# A nanobody against a bacterial carboxypeptidase regulatory-like domain

Let's begin with the surface that the nanobody covered: a stretch of strands bearing small and branched hydrophobic side chains, with an acidic loop alongside. It belonged to our target, a bacterial carboxypeptidase regulatory-like domain-containing protein.

The target sequence: MLVNTLRLFTLSATLFAALITSCAPKDAPVYRFKIKVVAINEDGEPIALQNATVRATAPVVNAIPDFEGRSGVDGIVRDADGNDIFQYGLPAVLQITAQKGGNPPVVFGCSYLKLVPDSTATVEIVVQPYVEGVSGC

The starting nanobody: EVQLVESGGGLVQPGGSLRLSCAASGFTFSSYHMSWVRQAPGKGLEWIGRIRTDGSTKYNPSLQSLVTISRDNSKNTLYLQMNSLRAEDTATYYCARINIEETYLEYWGQGTTVTVSS

The predicted pose of the binder on its target:
């Protein structure tokens, strides 16, 4: 009992020291995401949708800050500084909504985006005409 | 208020034909290109075609031989003629208004359901 506990303690300490020396804090994973908004055009093809309001939230608990942005002429969501790639320090599955045309919106779309460590997760949100009581996540 | 009301759906036998109607109100119908789309149970949205204000049409190539879109601007009504119906044509059919400036589908109605079954 005591000998096994001492060996376990020694192995744990050695392993812990090796992990500390091989892992720098600034190498912790970063989770990035990028969002594009599209609508279906008159020819049945997806086209970029500008000036859509886009929100990203955690679906259960406010585990991450809420995000709100707007799509540009290319459908890409940017913040006020023009950044189109956003970062988060923790893994998450984001609920992403896009809408345009006021309140209630004229068009609406919803999707989920799983964040990937040390990579940029991307989603293309397809909006459709809004139907009260039907449209949603 | 923009309103689009689809009608004419129902039960039809395989090989049958059906004409769907879409009554438009709350906007100047003759000024808008219009579209038909459908959604089968458990499936994604399928674009059927569109008709421009001048009556010119474009269709989904997979449906082109089965469907005809027409409009009557004096009656504010859009039509979808479907022929040689098959079980896979069972869906809810929606008419849609096309945004003038950005050309995306911006409004549709509640839909009318077509069921193709013996």

Every structure and outcome you'll hear about was predicted by computer, and none was measured. I'll number residues sequentially along each chain, without an antibody scheme.

The binder's CDR2 faced the acidic loop, while its CDR3 lay along the strands. A script made each swap on the best design so far, and only improvements were carried forward.

## Asparagine in place of Thr103

In CDR3, Thr103 shared a backbone hydrogen bond with the target's Glu42. With asparagine there, predicted affinity improved, and the swap was kept.

Asn103 rested against Glu42 without that bond, while the binder's Arg50 gained a salt bridge to the same glutamate. That new pairing may have supplied the benefit.

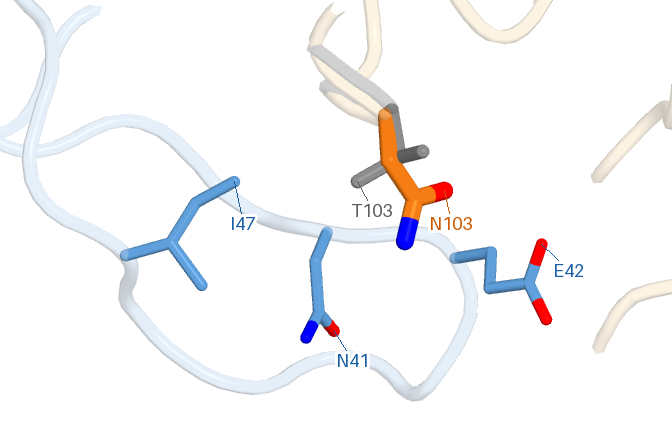
Asparagine (orange) in place of Thr103 (gray), with the target's Asn41, Glu42 and Ile47 in blue. Throughout, dashed lines are the polar contacts of just the one model drawn; only those that persist from model to model count as bonds in the text.

## Arginine in place of Tyr104

Next door, Tyr104 lay against the target's Ala39, Leu49 and Val107. According to the model, arginine here probably impaired recognition severely.

The binder could no longer be placed with confidence. My inference is that a charged side chain was a poor partner for this hydrophobic patch.

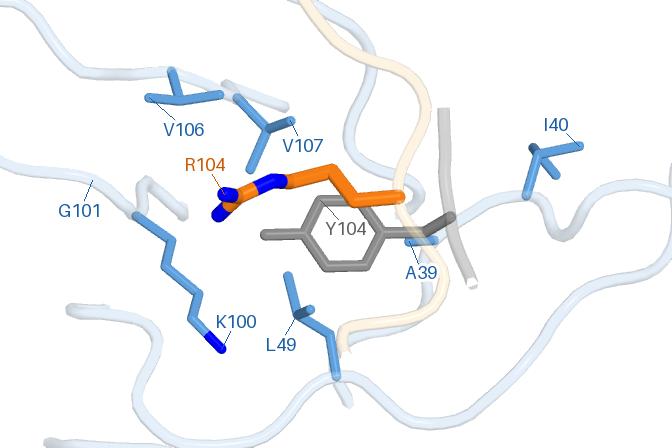
Arginine in place of Tyr104, laid onto the earlier pose beside target Ala39, Leu49 and Val107.

## Aspartate in place of Glu106

Glu106, also in CDR3, only grazed the target's Val106, Val107 and Pro129. Swapped into the best design so far, aspartate left predicted binding about the same, so glutamate stayed.

Aspartate brushed the same residues. With the charge preserved and so little contact, side-chain length apparently mattered little.

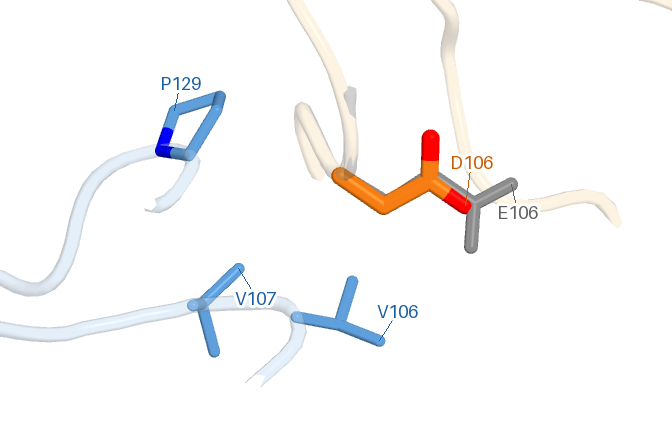
Aspartate in place of Glu106, with target Val106, Val107 and Pro129.

## Asparagine in place of Tyr104

This design put a small amide where the tyrosine ring had covered the target's Ala39, Leu49 and Val107. Predicted affinity was badly compromised.

No reliable arrangement of the complex emerged. Asparagine is neutral, so losing the large ring seemed harmful even without adding a charge.

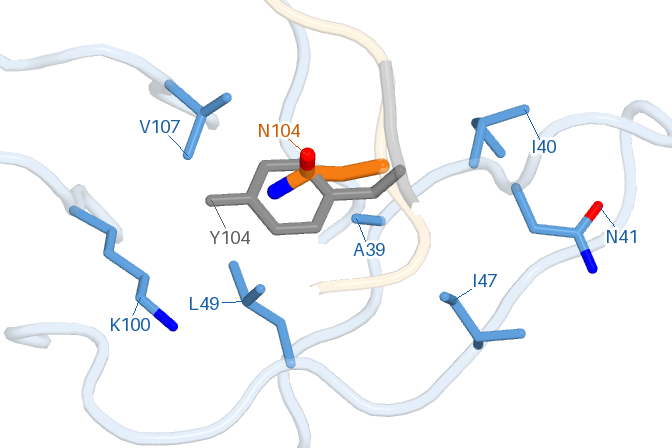
Asparagine in place of Tyr104, laid onto the earlier pose beside target Ala39, Leu49 and Val107.

## Lysine in place of Glu106

Here the swap reversed the charge of the glutamate that skimmed the target's Val106, Val107 and Pro129. In the model, lysine probably did great harm to recognition.

The binder adopted a different pose, and the lysine found no lasting partner. Perhaps the negative charge had helped orient CDR3, though those faint contacts did not explain so large a loss.

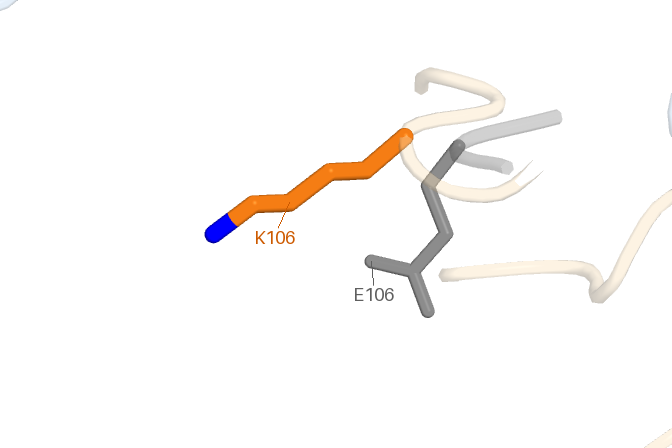
Lysine in place of Glu106, with the old binder laid onto the new pose and no target residue near enough to draw.

## Isoleucine in place of Leu105

Leu105 of CDR3 nestled against the target's Ile40 and Pro129, its backbone hydrogen-bonded to that of Ile40. Introducing isoleucine boosted predicted binding, and this became the best design so far, with Asn103 retained.

Ile105 kept the same contacts, while the binder's Trp108 lost touch with target Val131. The contacts alone did not explain the gain. Isoleucine branches close to the backbone and favors extended strands, so it may have steadied the pairing.

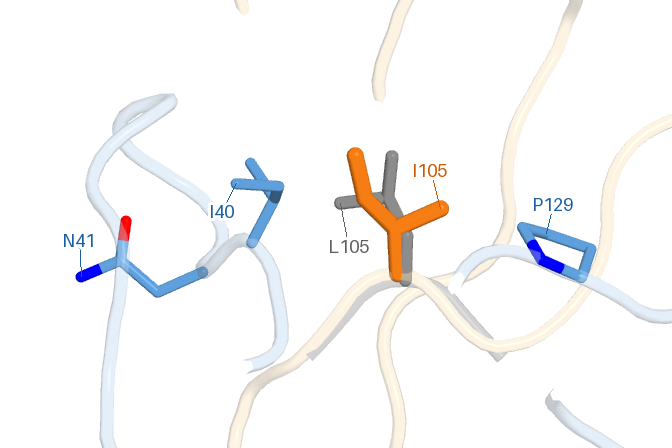
Isoleucine in place of Leu105, with target Ile40, Asn41 and Pro129.

## Isoleucine in place of Tyr104

The tyrosine on the target's Ala39, Leu49 and Val107 now gave way to a branched hydrophobic residue. Computed affinity fell sharply.

Ile104 touched target Ala39 and Ile47 but missed Leu49 and Val107, while the binder's Asn103 gained a backbone hydrogen bond to target Glu42. Being hydrophobic was apparently insufficient without the ring's reach and flat face.

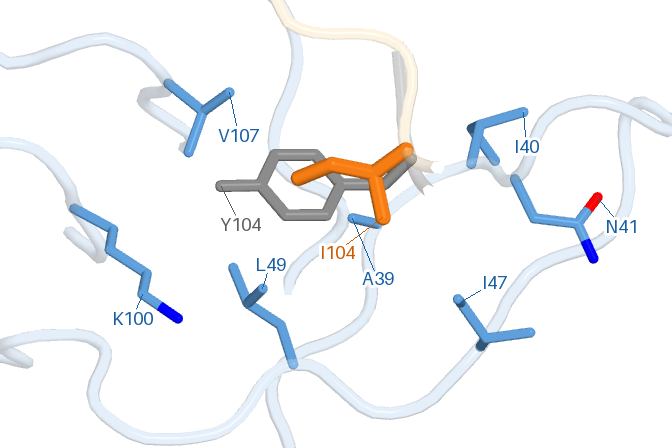
Isoleucine in place of Tyr104, with target Ala39, Ile47, Leu49 and Val107.

## Glutamine in place of Ile98

Early in CDR3, Ile98 leaned on the target's Glu42. The model suggested that glutamine here greatly weakened recognition.

Gln98 still met Glu42, and the binder's framework Leu45 gained contact with target Gln128, so the contacts offered no clear cause. Possibly isoleucine gave the loop nonpolar support that an amide could not.

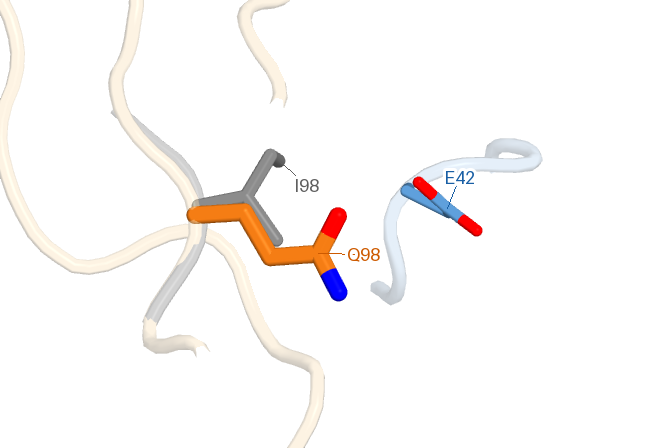
Glutamine in place of Ile98, with target Glu42.

## Phenylalanine in place of Tyr104

This swap removed the hydroxyl from the ring lying on the target's Ala39, Leu49 and Val107. It made little difference to predicted binding, and tyrosine stayed.

Phe104 covered the same patch. Set beside arginine, asparagine and isoleucine, it pointed to the aromatic ring as the useful part.

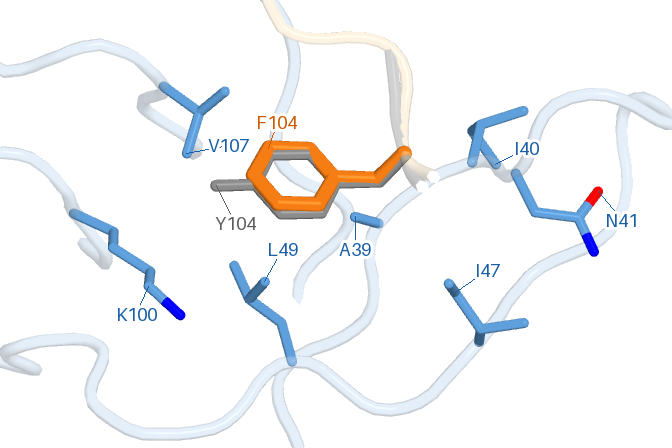
Phenylalanine in place of Tyr104, with target Ala39, Leu49 and Val107.

## Phenylalanine in place of Glu106

An aromatic ring replaced the glutamate that lightly touched the target's Val106, Val107 and Pro129. Expected affinity declined.

Phe106 settled on target Val106, but the binder's Tyr107 lost that valine, and its Tyr104 lost target Val107. The newcomer may have crowded its neighbors. Like lysine, it also removed the negative charge that aspartate had preserved.

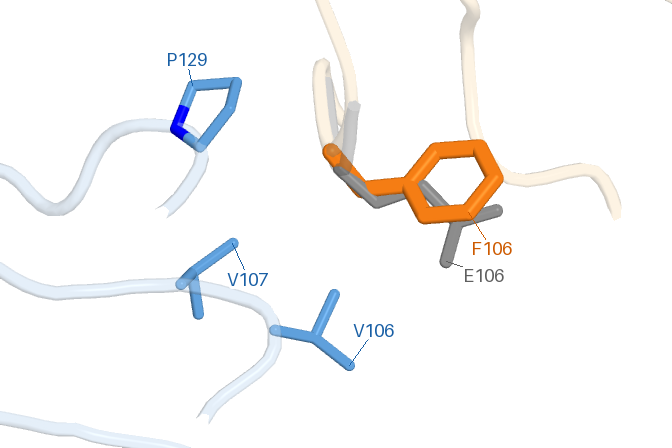
Phenylalanine in place of Glu106, with target Val106, Val107 and Pro129.

## Arginine in place of Tyr107

At the end of CDR3, Tyr107 sat against the target's Val106. By the model's account, arginine probably left recognition intact, and the swap was not carried forward.

Arg107 merely brushed target Pro129. The ring's contact with the valine therefore looked dispensable.

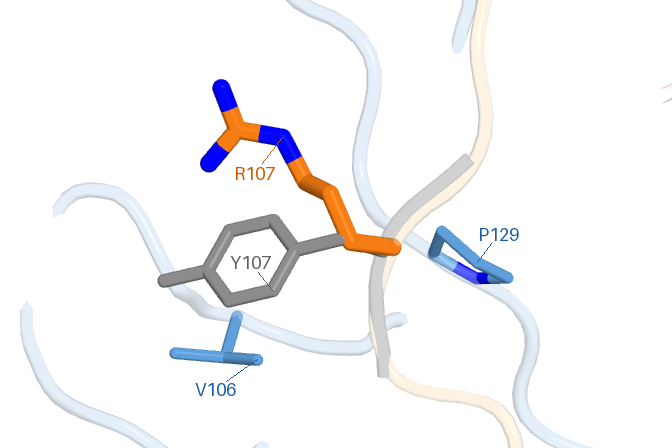
Arginine in place of Tyr107, with target Val106 and Pro129.

## Asparagine in place of Arg52

Over in CDR2, Arg52 formed a salt bridge with the target's Glu42. Putting asparagine into the best design so far impaired predicted binding.

Asn52 made no consistent contact, presumably being too short and lacking the charge. The binder's Asn103 gained a backbone hydrogen bond to Glu42, which evidently did not compensate.

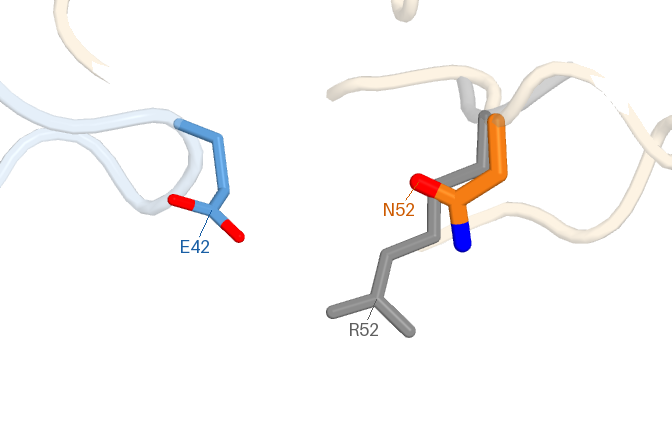
Asparagine in place of Arg52, with target Glu42.

## Arginine in place of Tyr104, beside Ile105

With Ile105 now in the binder, arginine again replaced the tyrosine covering the target's Ala39, Leu49 and Val107. Predicted affinity dropped steeply.

Once more, the model gave no trustworthy pose. The apparent need for an aromatic ring had survived the change of neighbor.

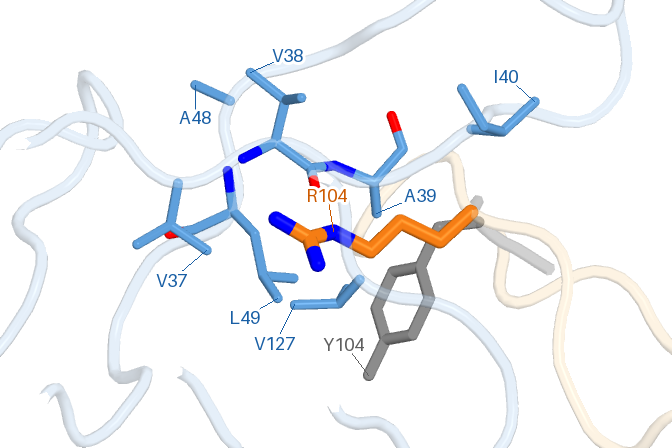
Arginine in place of Tyr104, laid onto the earlier pose beside target Ala39, Ile40 and Leu49.

## Leucine in place of Glu102

Glu102, in CDR3, made a salt bridge with the target's Lys100. According to the model, leucine here probably weakened recognition.

Leu102 made only glancing contact with target Ile47, Leu49, Gln50 and Lys100. It seemed to give up a charge pair for very little hydrophobic packing.

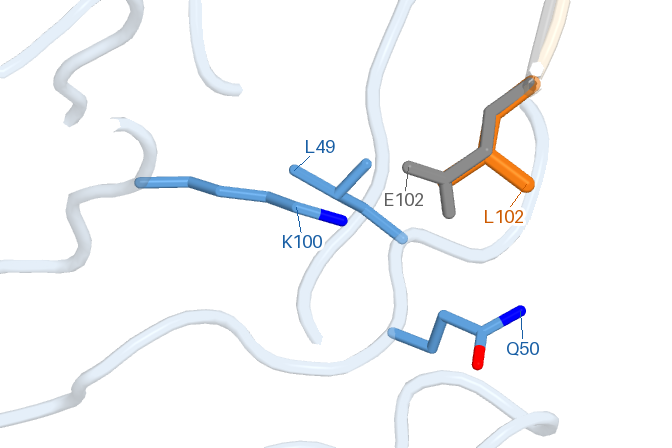
Leucine in place of Glu102, with target Leu49, Gln50 and Lys100.

## Leucine in place of Arg50

Arg50 of CDR2 lay against the target's Glu42 and formed salt bridges with both Glu42 and Asp43. Swapping in leucine reduced predicted binding.

Leu50 still touched Glu42, but those bridges vanished, as did the one from the binder's Arg52, although Asn103 gained its backbone bond to Glu42. The arginines may have worked together to hold the acidic loop.

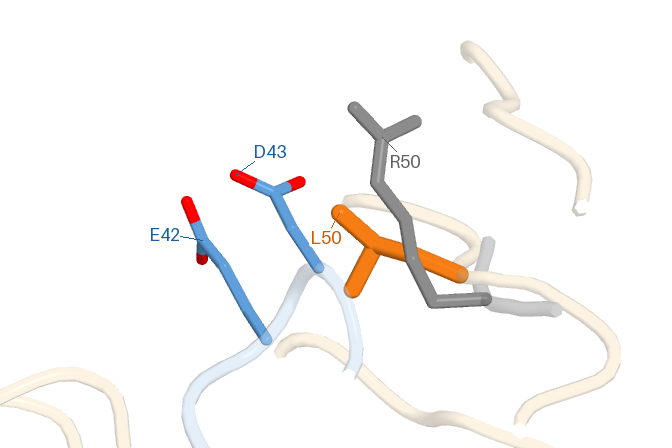
Leucine in place of Arg50, with target Glu42 and Asp43.

## Phenylalanine in place of Ile105

The binder's Ile105 paired its backbone with that of target Ile40 and rested on Ile40 and Pro129. With phenylalanine there, modelled affinity was heavily compromised.

Phe105 kept all those contacts, so they did not explain the loss. I suspect that the bulky ring fitted this spot less comfortably than either leucine or isoleucine.

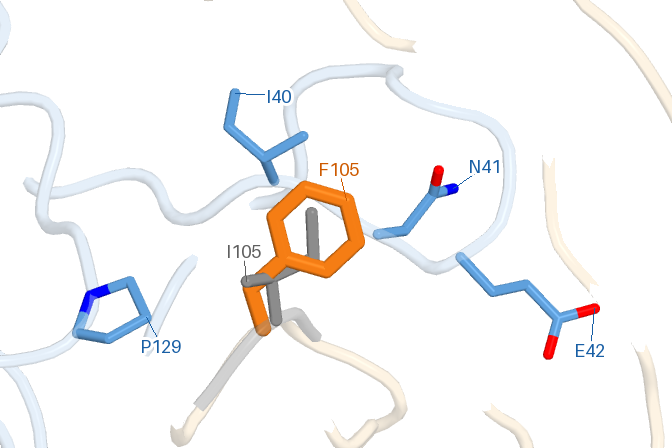
Phenylalanine in place of Ile105, with target Ile40, Asn41, Glu42 and Pro129.

## What this target wanted from a binder

The best design overall carried asparagine in place of Thr103 and isoleucine in place of Leu105. Its predicted binding was far better than that of the starting nanobody, and its interface was modelled with confidence.

Its sequence: EVQLVESGGGLVQPGGSLRLSCAASGFTFSSYHMSWVRQAPGKGLEWIGRIRTDGSTKYNPSLQSLVTISRDNSKNTLYLQMNSLRAEDTATYYCARINIEENYIEYWGQGTTVTVSS

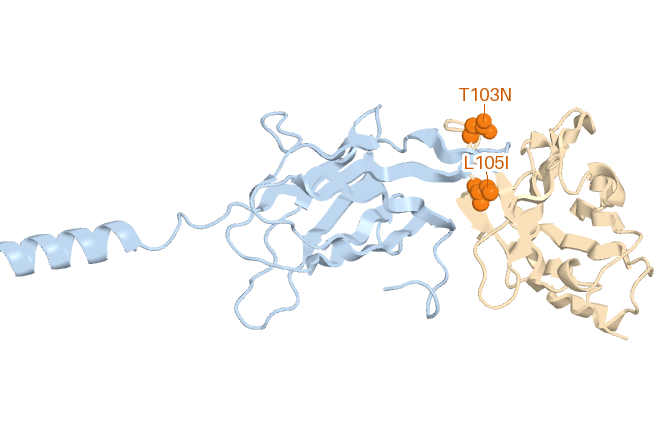
The whole final complex, with the target pale blue, the binder pale orange and the side chains changed from the start as orange spheres.

So what should you take away? At the target's acidic loop, the predictions favored positive charge from the binder's Arg50 and Arg52, with nonpolar Ile98 and the amide of Asn103 beside target Glu42. The binder's Lys58 and Trp47 also met this loop, and its Trp108 met target Gln128 and Pro129, but none of the three was varied.

Along the strands, the predictions favored tyrosine or phenylalanine at binder position 104, covering target Ala39, Leu49 and Val107, and isoleucine at 105, paired with target Ile40. They also preferred glutamate at binder position 102, opposite target Lys100, and either acidic residue at 106. Binder position 107 accepted tyrosine or arginine.

The swaps to avoid, by these predictions, were those that removed the salt bridges, lost the ring at 104, made 98 polar, added a ring at 105 or 106, or reversed the charge at 106.